A minibinder for a euryarchaeal metal-dependent hydrolase

The surface covered by this binder was a patchwork of helices and loops on a metal-dependent hydrolase from Euryarchaeota, with charged, polar and nonpolar side chains interspersed. The binder was a helical protein of 69 residues.

Target sequence: MIITDNHMHLDPQGLGIEAAKKFQRAGGTHLFIIYKYAEDYGINVKNEKDFERAYDIVIKMCKRVNDRTDLKAYCIIGIHPAEVVELYKKYGEKKTWDLCMKTFDIIAEKYVEKEIVGIGEIGRPHFPVSDEIMEFSQKVMNEGLKLSRELNCAVQLHLESFENREKFYELEKTVKRYGKKERVIKHFAPPEIKIFEEIEIMPSVIASENNIRKAIKEGNRFLMETDYIDDLKRPGAVMGPKTVPRTTLKLLRAGVLDEEDIFRIHKENIEKVYGIDLNKP

Starting binder sequence: MEEHIPELERKAEEMVASGDPKAEQFGHHLGRVKEYLAAVRNGTLSEADADLEKEMAQNAFRSSFEDLQ

In silico complex, binder last:
Amino acid sequence: MIITDNHMHLDPQGLGIEAAKKFQRAGGTHLFIIYKYAEDYGINVKNEKDFERAYDIVIKMCKRVNDRTDLKAYCIIGIHPAEVVELYKKYGEKKTWDLCMKTFDIIAEKYVEKEIVGIGEIGRPHFPVSDEIMEFSQKVMNEGLKLSRELNCAVQLHLESFENREKFYELEKTVKRYGKKERVIKHFAPPEIKIFEEIEIMPSVIASENNIRKAIKEGNRFLMETDYIDDLKRPGAVMGPKTVPRTTLKLLRAGVLDEEDIFRIHKENIEKVYGIDLNKP
Amino acid sequence: MEEHIPELERKAEEMVASGDPKAEQFGHHLGRVKEYLAAVRNGTLSEADADLEKEMAQNAFRSSFEDLQ
């Protein structure tokens, strides 16, 4: 039985590979390891090579998980909108733009070389910023969407909260213009499966029992994730590394999910949006 | 890198006292260096991740040392 966590952060100074082993022991089989911020890897960004050094740490963690567990781990790298905002404040618009564009070239090379399977996180800040910074963040997001379309690779979006239905249609419009809908994942999505099906964007739902019960009432076109933050100083900041397999198996035993739902959620939906085969090494 | 910890700690204190906008970032990097050194001293490094723990600590040390200048 394939059980996949779509969004997990690992930190070598946190649990690191032990978090992956906990996921495996709970029944997990496949996981996506997501880049955080360069600062989280001890790096102050001055140019695109600094991003590359941070990306190489995440890529090495993915390789380590694959080499030392029975799991299949995939790597996702990007330029987080919070990081874009910090760079904008530090270097201003022109230097930050040049840096982001050169960094997207590095991301493209990593994808072509098969070190990663998608772009993420990119998007807009979920905290208040000036209109100028929000517009700049949107421009960077648009270029990341274009890159996803050009490479035909998955992209995970970090966005502000979806407070009304108009936000879903605004996202659809942006993705239609710049990206490829079949490759777009809304990370940390609300369990509103019908509207995500309508706009043809893949929701990745936080794997609480309540969220999954709500999602499955509307359909099974979604992914499950923890947004696990591997920080020993902030236990329980989001869900733990075992939650996706535990919730999946609990809801299977309760008859809320059937084996067809699990096959679609944990395998088919993943394979379709990433363009990968989970049975291949 | 251990020989420089007292100097880095003094710098961190100065940055906090002056309201330096870099204080939080500097403290974060120093924290990673100190955690690594403590893990080495106590024999608690993860064998599976020890090379990456060292690389991250070296990155954080370099970033902190650059800020001393």
């Amino acid at each position: 039985m394939i059980i996949t966590d779509n969004h997990m952060h690992l930190d070598p100074q946190g649990l690191g590979i032990e978090a992956a082993k906990k996921f495996q022991r709970a029944g997990g089989t496949h996981l996506f390891i997501i880049y955080k911020y360069a600062e989280d890897y001890g790096i102050n960004v001055k140019n695109e090579k600094d991003f590359e050094r941070a990306y190489d740490i995440v890529i090495k963690m993915c390789k380590r998980v694959n080499d030392r567990t029975d799991l299949k781990a995939y790597c996702i790298i990007g330029i987080h909108p919070a990081e874009v905002v910090e760079l904008y404040k530090k270097y201003g618009e022109k230097k930050t733009w040049d840096l982001c564009m050169k960094t997207f070239d590095i991301i493209a090379e990593k994808y072509v070389e098969k070190e990663i399977v998608g772009i993420g996180e990119i998007g807009r800040p979920h905290f208040p910023v000036s209109d100028e910074i929000m517009e700049f963040s949107q421009k960077v997001m648009n270029e990341g969407l274009k890159l996803s379309r050009e490479l035909n690779c998955a992209v995970q979006l970090h966005l502000e909260s979806f407070e009304n239905r108009e936000k879903f249609y605004e996202l659809e419009k942006t993705v239609k213009r710049y990206g490829k809908k079949e490759r777009v994942i809304k990370h940390f999505a609300p369990p509103e499966i019908k509207i995500f099906e309508e706009i043809e964007i893949m929701p990745s739902v936080i794997a609480s029992e309540n969220n999954i019960r709500k999602a499955i009432k509307e359909g099974n076109r979604f992914l499950m994730e923890t947004d696990y933050i591997d920080d020993l100083k902030r236990p329980g900041a989001v869900m733990g590394p075992k939650t996706v397999p535990r919730t999946t198996l609990k809801l299977l035993r309760a008859g809320v999910l059937d084996e067809e739902d699990i096959f679609r959620i944990h395998k088919e939906n993943i394979e379709k949006v990433y363009g990968i085969d989970l049975n291949k090494p | 890198m251990e020989e420089h910890i007292p100097e880095l700690e003094r710098k961190a204190e100065e940055m906090v006292a002056s309201g330096d906008p870099k204080a939080e970032q500097f403290g974060h990097h120093l924290g990673r260096v100190k955690e690594y050194l403590a893990a080495v001293r106590n024999g608690t490094l993860s064998e599976a991740d020890a090379d990456l723990e060292k690389e991250m600590a070296q990155n954080a040390f370099r970033s902190s040392f650059e800020d001393l200048q």

All structures and effects on binding described here were inferred by computation, not observed. Each round introduced one or more mutations into the parent sequence, the best binder up to that point, and the variant was compared with that parent.

Round 1. D49L replaced an aspartate in a binder loop with leucine. The starting design had no reliable placement on the target, so no partners could be assigned to Asp49. The mutation was predicted to weaken binding and was dropped. The variant could not be placed either, leaving the cause unknown.

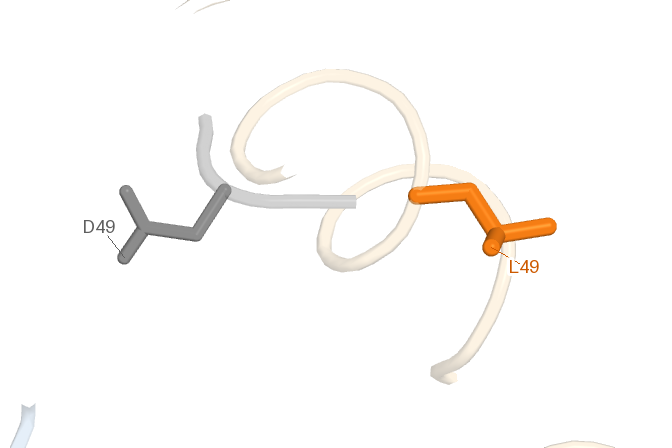
The D49L site, with no target residue near enough to draw; close-ups show the old side chain in gray, the new one in orange and target residues in blue. Throughout, dashed lines are the polar contacts of just the one model drawn; a bond that most other predictions lack is treated as absent in the text.

Round 2. R32D reversed the charge of Arg32 in the binder's second helix, whose partners were likewise undefined. Predicted affinity fell, and the parent sequence was kept. Neither model offered dependable contacts to explain the difference.

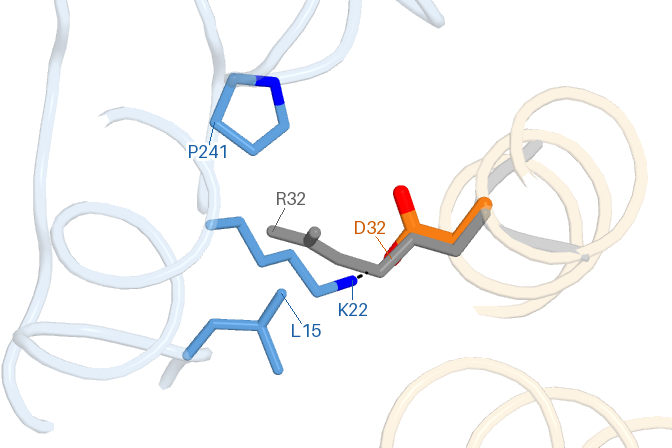
R32D, shown with target residues Leu15, Lys22 and Pro241.

Round 3. D49W put a large aromatic ring in place of the binder's Asp49, which still had no assigned contacts. In this binder, the mutation reduced modelled binding and was discarded. The binding mode remained uncertain, although the leucine and tryptophan results together suggested that this loop position preferred aspartate to hydrophobic bulk.

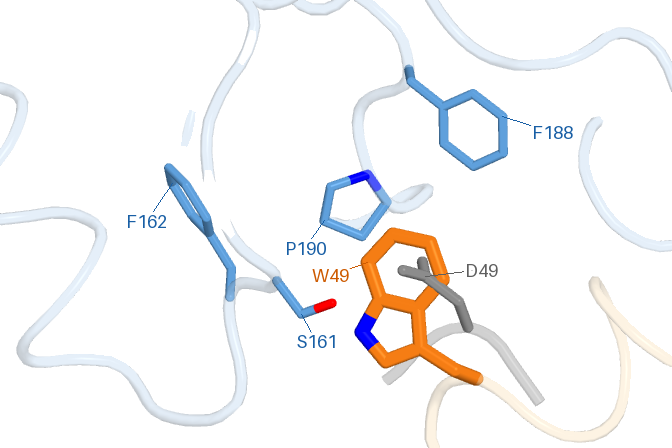
D49W, shown with target residues Ser161, Phe162, Phe188 and Pro190.

Round 4. M56V exchanged Met56, a flexible residue of the binder's third helix with no established partners, for a short, branched one. It strengthened predicted binding, and the variant became the parent sequence. The binder now took up a well-defined position, with Val56 resting against target Pro12 and Tyr41. A compact nonpolar group probably fitted against these two rings more readily than the longer methionine.

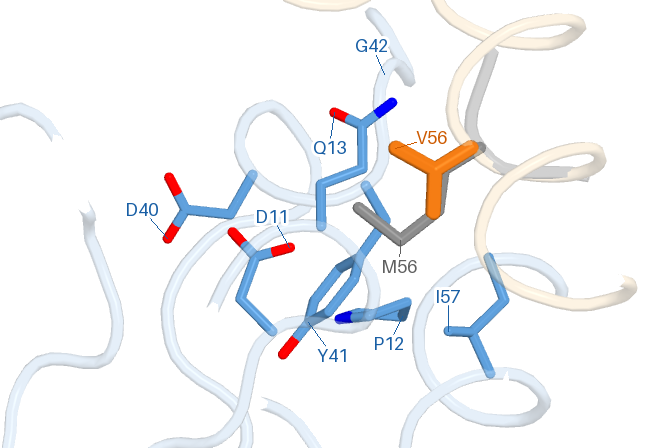
M56V, shown with target residues including Pro12, Gln13, Tyr41 and Ile57.

Round 5. Q25S shortened Gln25 in the binder's second helix, which lay against target Glu39 and hydrogen-bonded to target Asn44. Computed affinity stayed about the same, and the parent sequence was retained. Serine only grazed those two residues, implying that the glutamine's contacts added little.

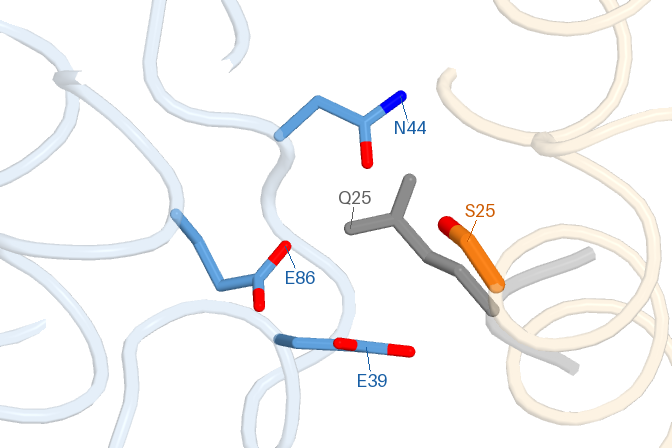
Q25S, shown with target residues Glu39, Asn44 and Glu86.

Round 6. E66R reversed the charge of Glu66 in the binder's third helix, the salt-bridge partner of target Lys46. The mutation sharply reduced predicted binding and was not kept. The variant had no dependable position on the target, plausibly because an attraction to the lysine had become a repulsion.

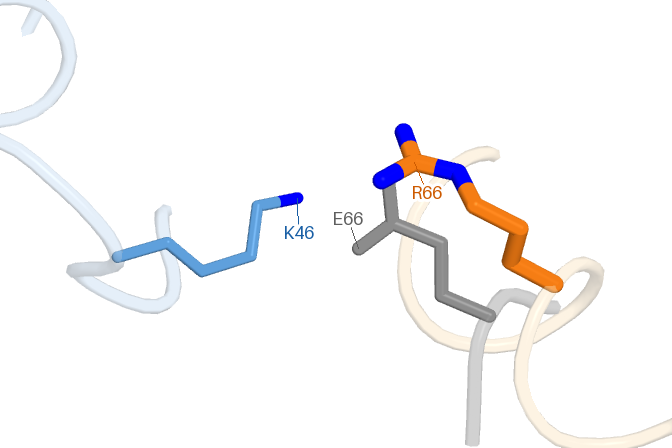
E66R, shown with target residue Lys46.

Round 7. Q25K/R32A altered two residues of the binder's second helix. Gln25 touched target Glu39 and Asn44, while Arg32 formed a salt bridge with target Asp11 and hydrogen bonds to target Gln13 and the backbone of Asp40. The pair greatly weakened modelled binding and was discarded. No reliable complex emerged. Loss of the arginine's polar network was a likely cause, but the lysine's effect could not be separated from it.

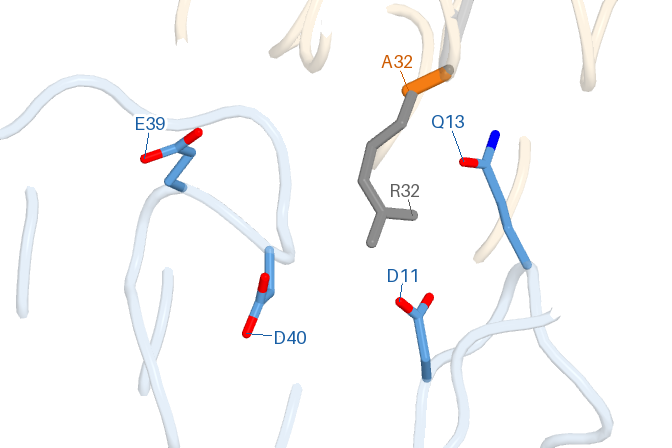
R32A, shown with target residues Asp11, Gln13, Glu39 and Asp40.

Round 8. Y36N substituted a small amide for Tyr36 in the binder's second helix, which only brushed target Gln13. Predicted affinity dropped steeply, so the tyrosine stayed. The variant could not be placed with confidence, a result that so slight a contact did not explain. The ring may have supported the binder's own fold, and asparagine is also a poor helix former.

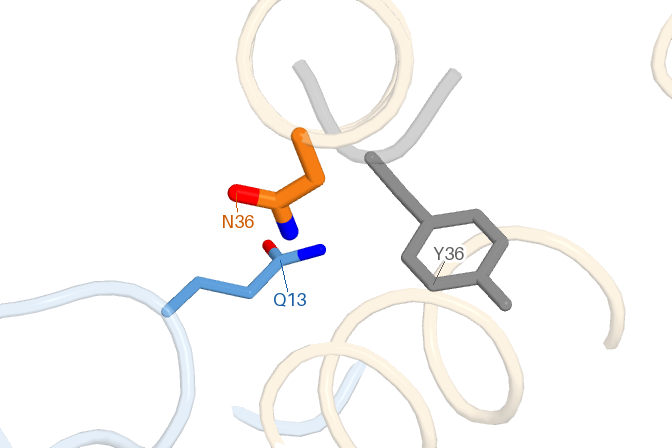
Y36N, shown with target residue Gln13.

Round 9. A48D added a carboxylate at Ala48, a binder loop residue that touched target Ile17 and hydrogen-bonded through its backbone to target Arg64. In this binder, the mutation greatly boosted predicted binding, and it entered the parent sequence. Asp48 kept both contacts and added salt bridges to target Lys21 and Arg68. Elsewhere, binder His29 shifted from target Glu39 to Asn44, binder Glu66 gained a hydrogen bond to that asparagine, and binder Glu53 left target Gln13. The gain most likely came from pairing one acid with two basic side chains.

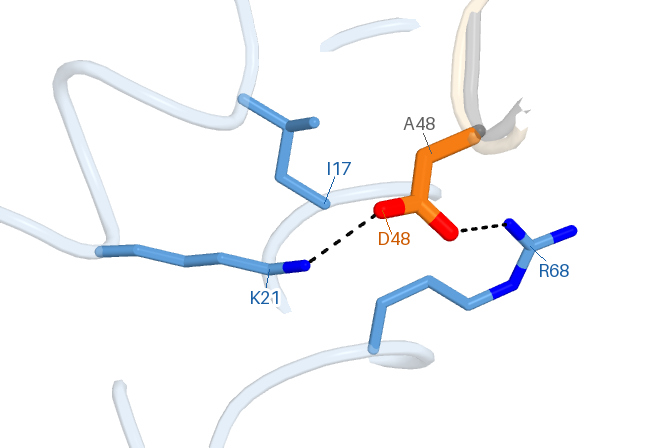
A48D, shown with target residues Ile17, Lys21 and Arg68.

Round 10. Q25F placed an aromatic ring at binder Gln25, then hydrogen-bonded to target Asn44. It weakened computed binding severely and was dropped. Phe25 lay against target Glu39 and Glu86, while binder His29, Glu66 and Asp67 all lost contacts with target Asn44. Since serine had given up the glutamine's hydrogen bond at little cost, the likelier trouble was a bulky nonpolar group beside two acids, disturbing the neighbouring contacts.

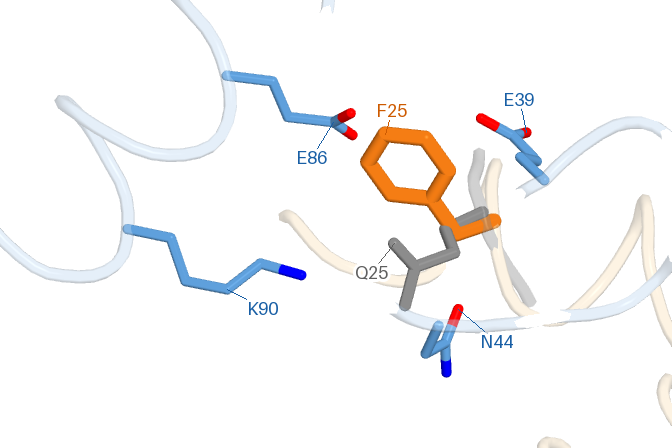
Q25F, shown with target residues Glu39, Asn44, Glu86 and Lys90.

Round 11. D48A/V56F removed the binder carboxylate that bridged target Lys21 and Arg68 and enlarged the valine seated against target Pro12, Gln13 and Tyr41. Expected affinity fell far below that of the parent sequence, which was retained. The variant had no well-defined binding mode. Losing the salt bridges presumably contributed, but the design from round 4 had been placed confidently with Ala48 and differed only at position 56. Phenylalanine therefore seemed too large for that site.

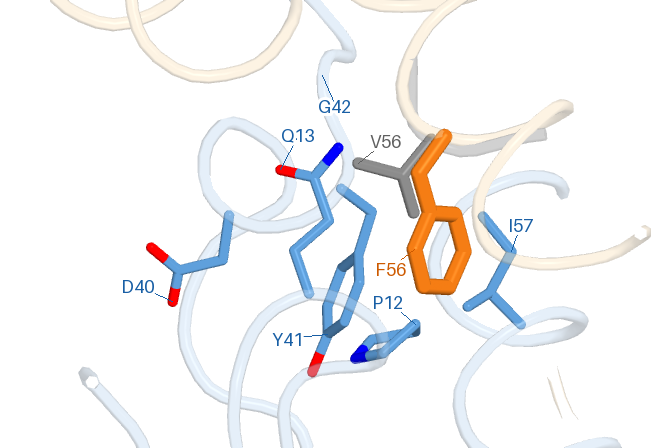
V56F, shown with target residues including Pro12, Gln13, Tyr41 and Gly42.

Round 12. E35R/D67L replaced two binder acids: Glu35 in the second helix, salt-bridged to target Lys233, and Asp67 in the third, hydrogen-bonded to target Asn44. Together the mutations gave a large boost to predicted binding, and both were carried forward. Arg35 hydrogen-bonded to the backbone of target Gln13 and lay along that residue and target Leu232. Leu67 scarcely reached target Asn44, and binder His29 no longer packed against it. Arginine's long chain and hydrogen-bonding tip may have suited these target loops, while leucine may have steadied the binder's helix, but neither was tested alone.

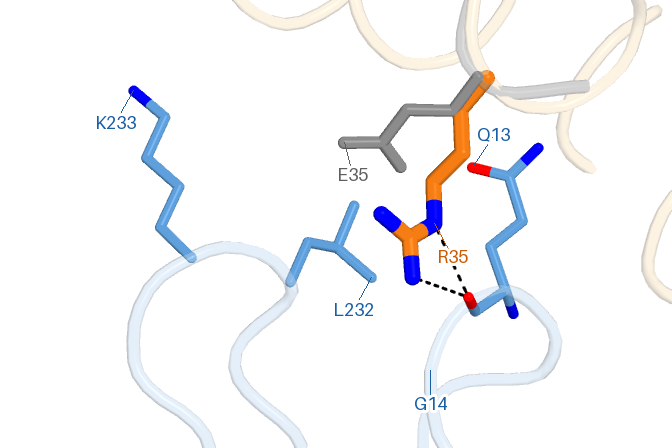
E35R, shown with target residues Gln13, Gly14, Leu232 and Lys233.

Round 13. R32V/D48E shortened the binder residue that engaged target Asp11, Gln13, Asp40 and Leu232, and lengthened the acid paired with target Lys21 and Arg68. The combination greatly weakened modelled binding and was set aside. Val32 kept only its backbone hydrogen bond to target Gln13, and Glu48 lost the bridge to target Arg68. Binder Arg35 also lost its contacts and sat near the like charge of target Lys233. Either mutation could have contributed, although more of the disruption lay along the second helix.

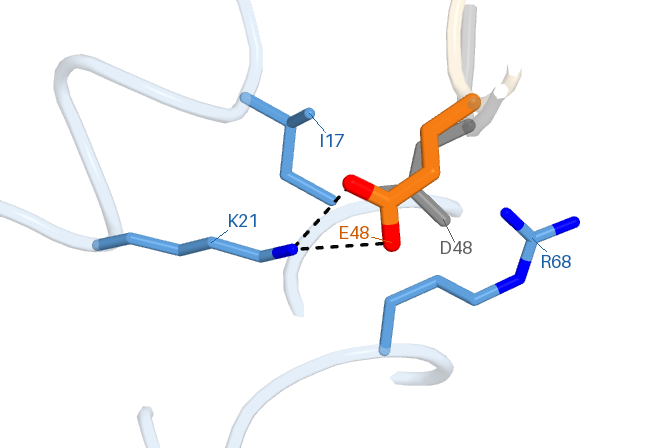
D48E, shown with target residues Ile17, Lys21 and Arg68.

Round 14. V56N/E66Y put a polar amide at binder Val56, which contacted target Pro12, Gln13 and Tyr41, and a neutral ring at binder Glu66, which engaged target Asn44 and Lys46. Predicted affinity was much lower, and the parent sequence stood. The variant found no reliable position. Burying an amide against nonpolar rings and removing a salt bridge were both plausible costs, with their shares unresolved.

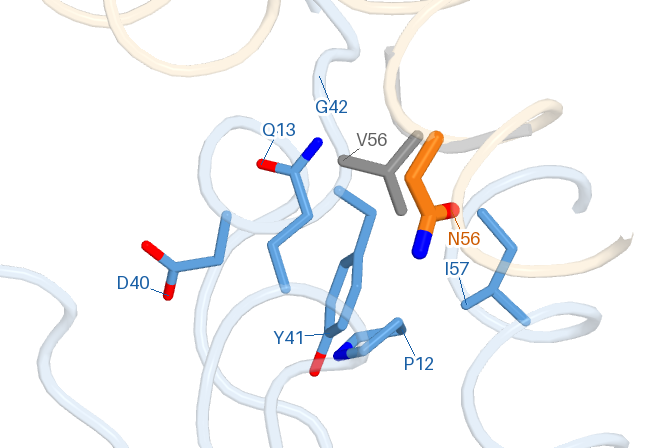
V56N, shown with target residues including Pro12, Gln13, Tyr41 and Ile57.

Round 15. S63Q lengthened Ser63 in the binder's third helix, which hydrogen-bonded to the backbone of target Gly42 and Asn44. In this binder, the mutation reduced computed binding and was not adopted. Gln63 lay against target Asn44 and still bonded to its backbone, but the link to Gly42 disappeared, as did the bond from binder Glu66 to Asn44. Binder Glu53 regained contact with target Gln13. The small hydroxyl probably allowed a closer approach to the target loop.

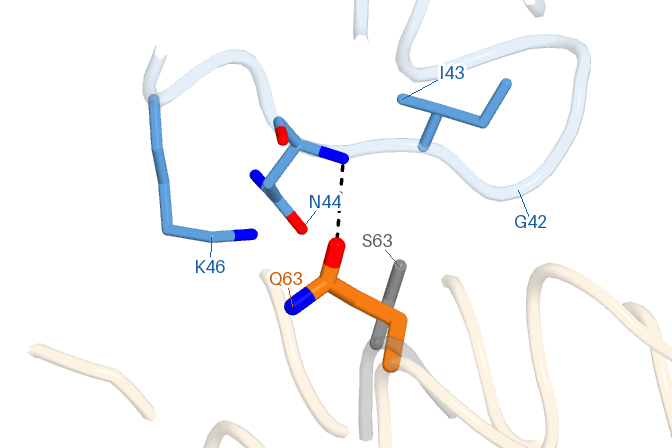
S63Q, shown with target residues Gly42, Ile43, Asn44 and Lys46.

The best design overall came from round 12. It carried E35R/A48D/M56V/D67L, had a confidently modelled interface, and was predicted to bind far better than the starting sequence.

Final binder sequence: MEEHIPELERKAEEMVASGDPKAEQFGHHLGRVKRYLAAVRNGTLSEDDADLEKEVAQNAFRSSFELLQ

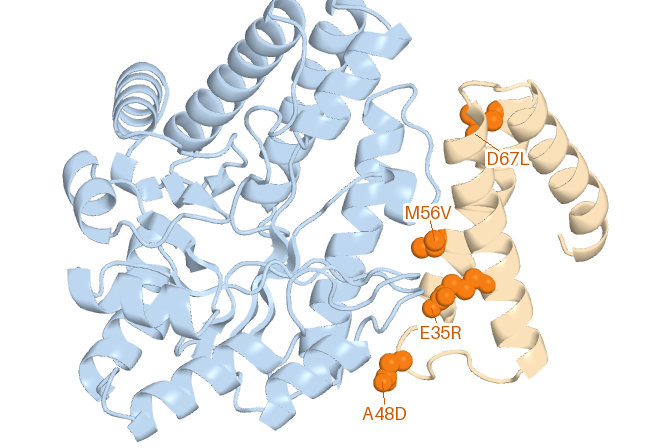
The whole final complex, with the target in pale blue, the binder in pale orange and the side chains that differ from the start as orange spheres.

The predictions favored a compact nonpolar contact surrounded by matched charges and hydrogen bonds. On the binder's third helix, valine at 56 suited target Pro12 and Tyr41, with binder Leu52 covering target Pro12, Lys60 and Met61. A small hydroxyl at 63 suited the target backbone at Gly42 and Asn44, and an acid at 66 complemented target Lys46. In the binder's loop, aspartate was favored at 48, where it reached target Lys21 and Arg68, and at 49, which met target Ile17 in the final model. On the second helix, the preferred design kept Tyr36 and presented arginines at 32 and 35 to the target surface around Asp11, Gln13 and Leu232, although Arg35 was assessed only together with Leu67.

The predictions disfavored charge reversal at binder positions 32 and 66, hydrophobic bulk at 49, methionine or phenylalanine at 56, asparagine at 36 and the longer glutamine at 63. Position 25 tolerated a smaller polar side chain, but not phenylalanine.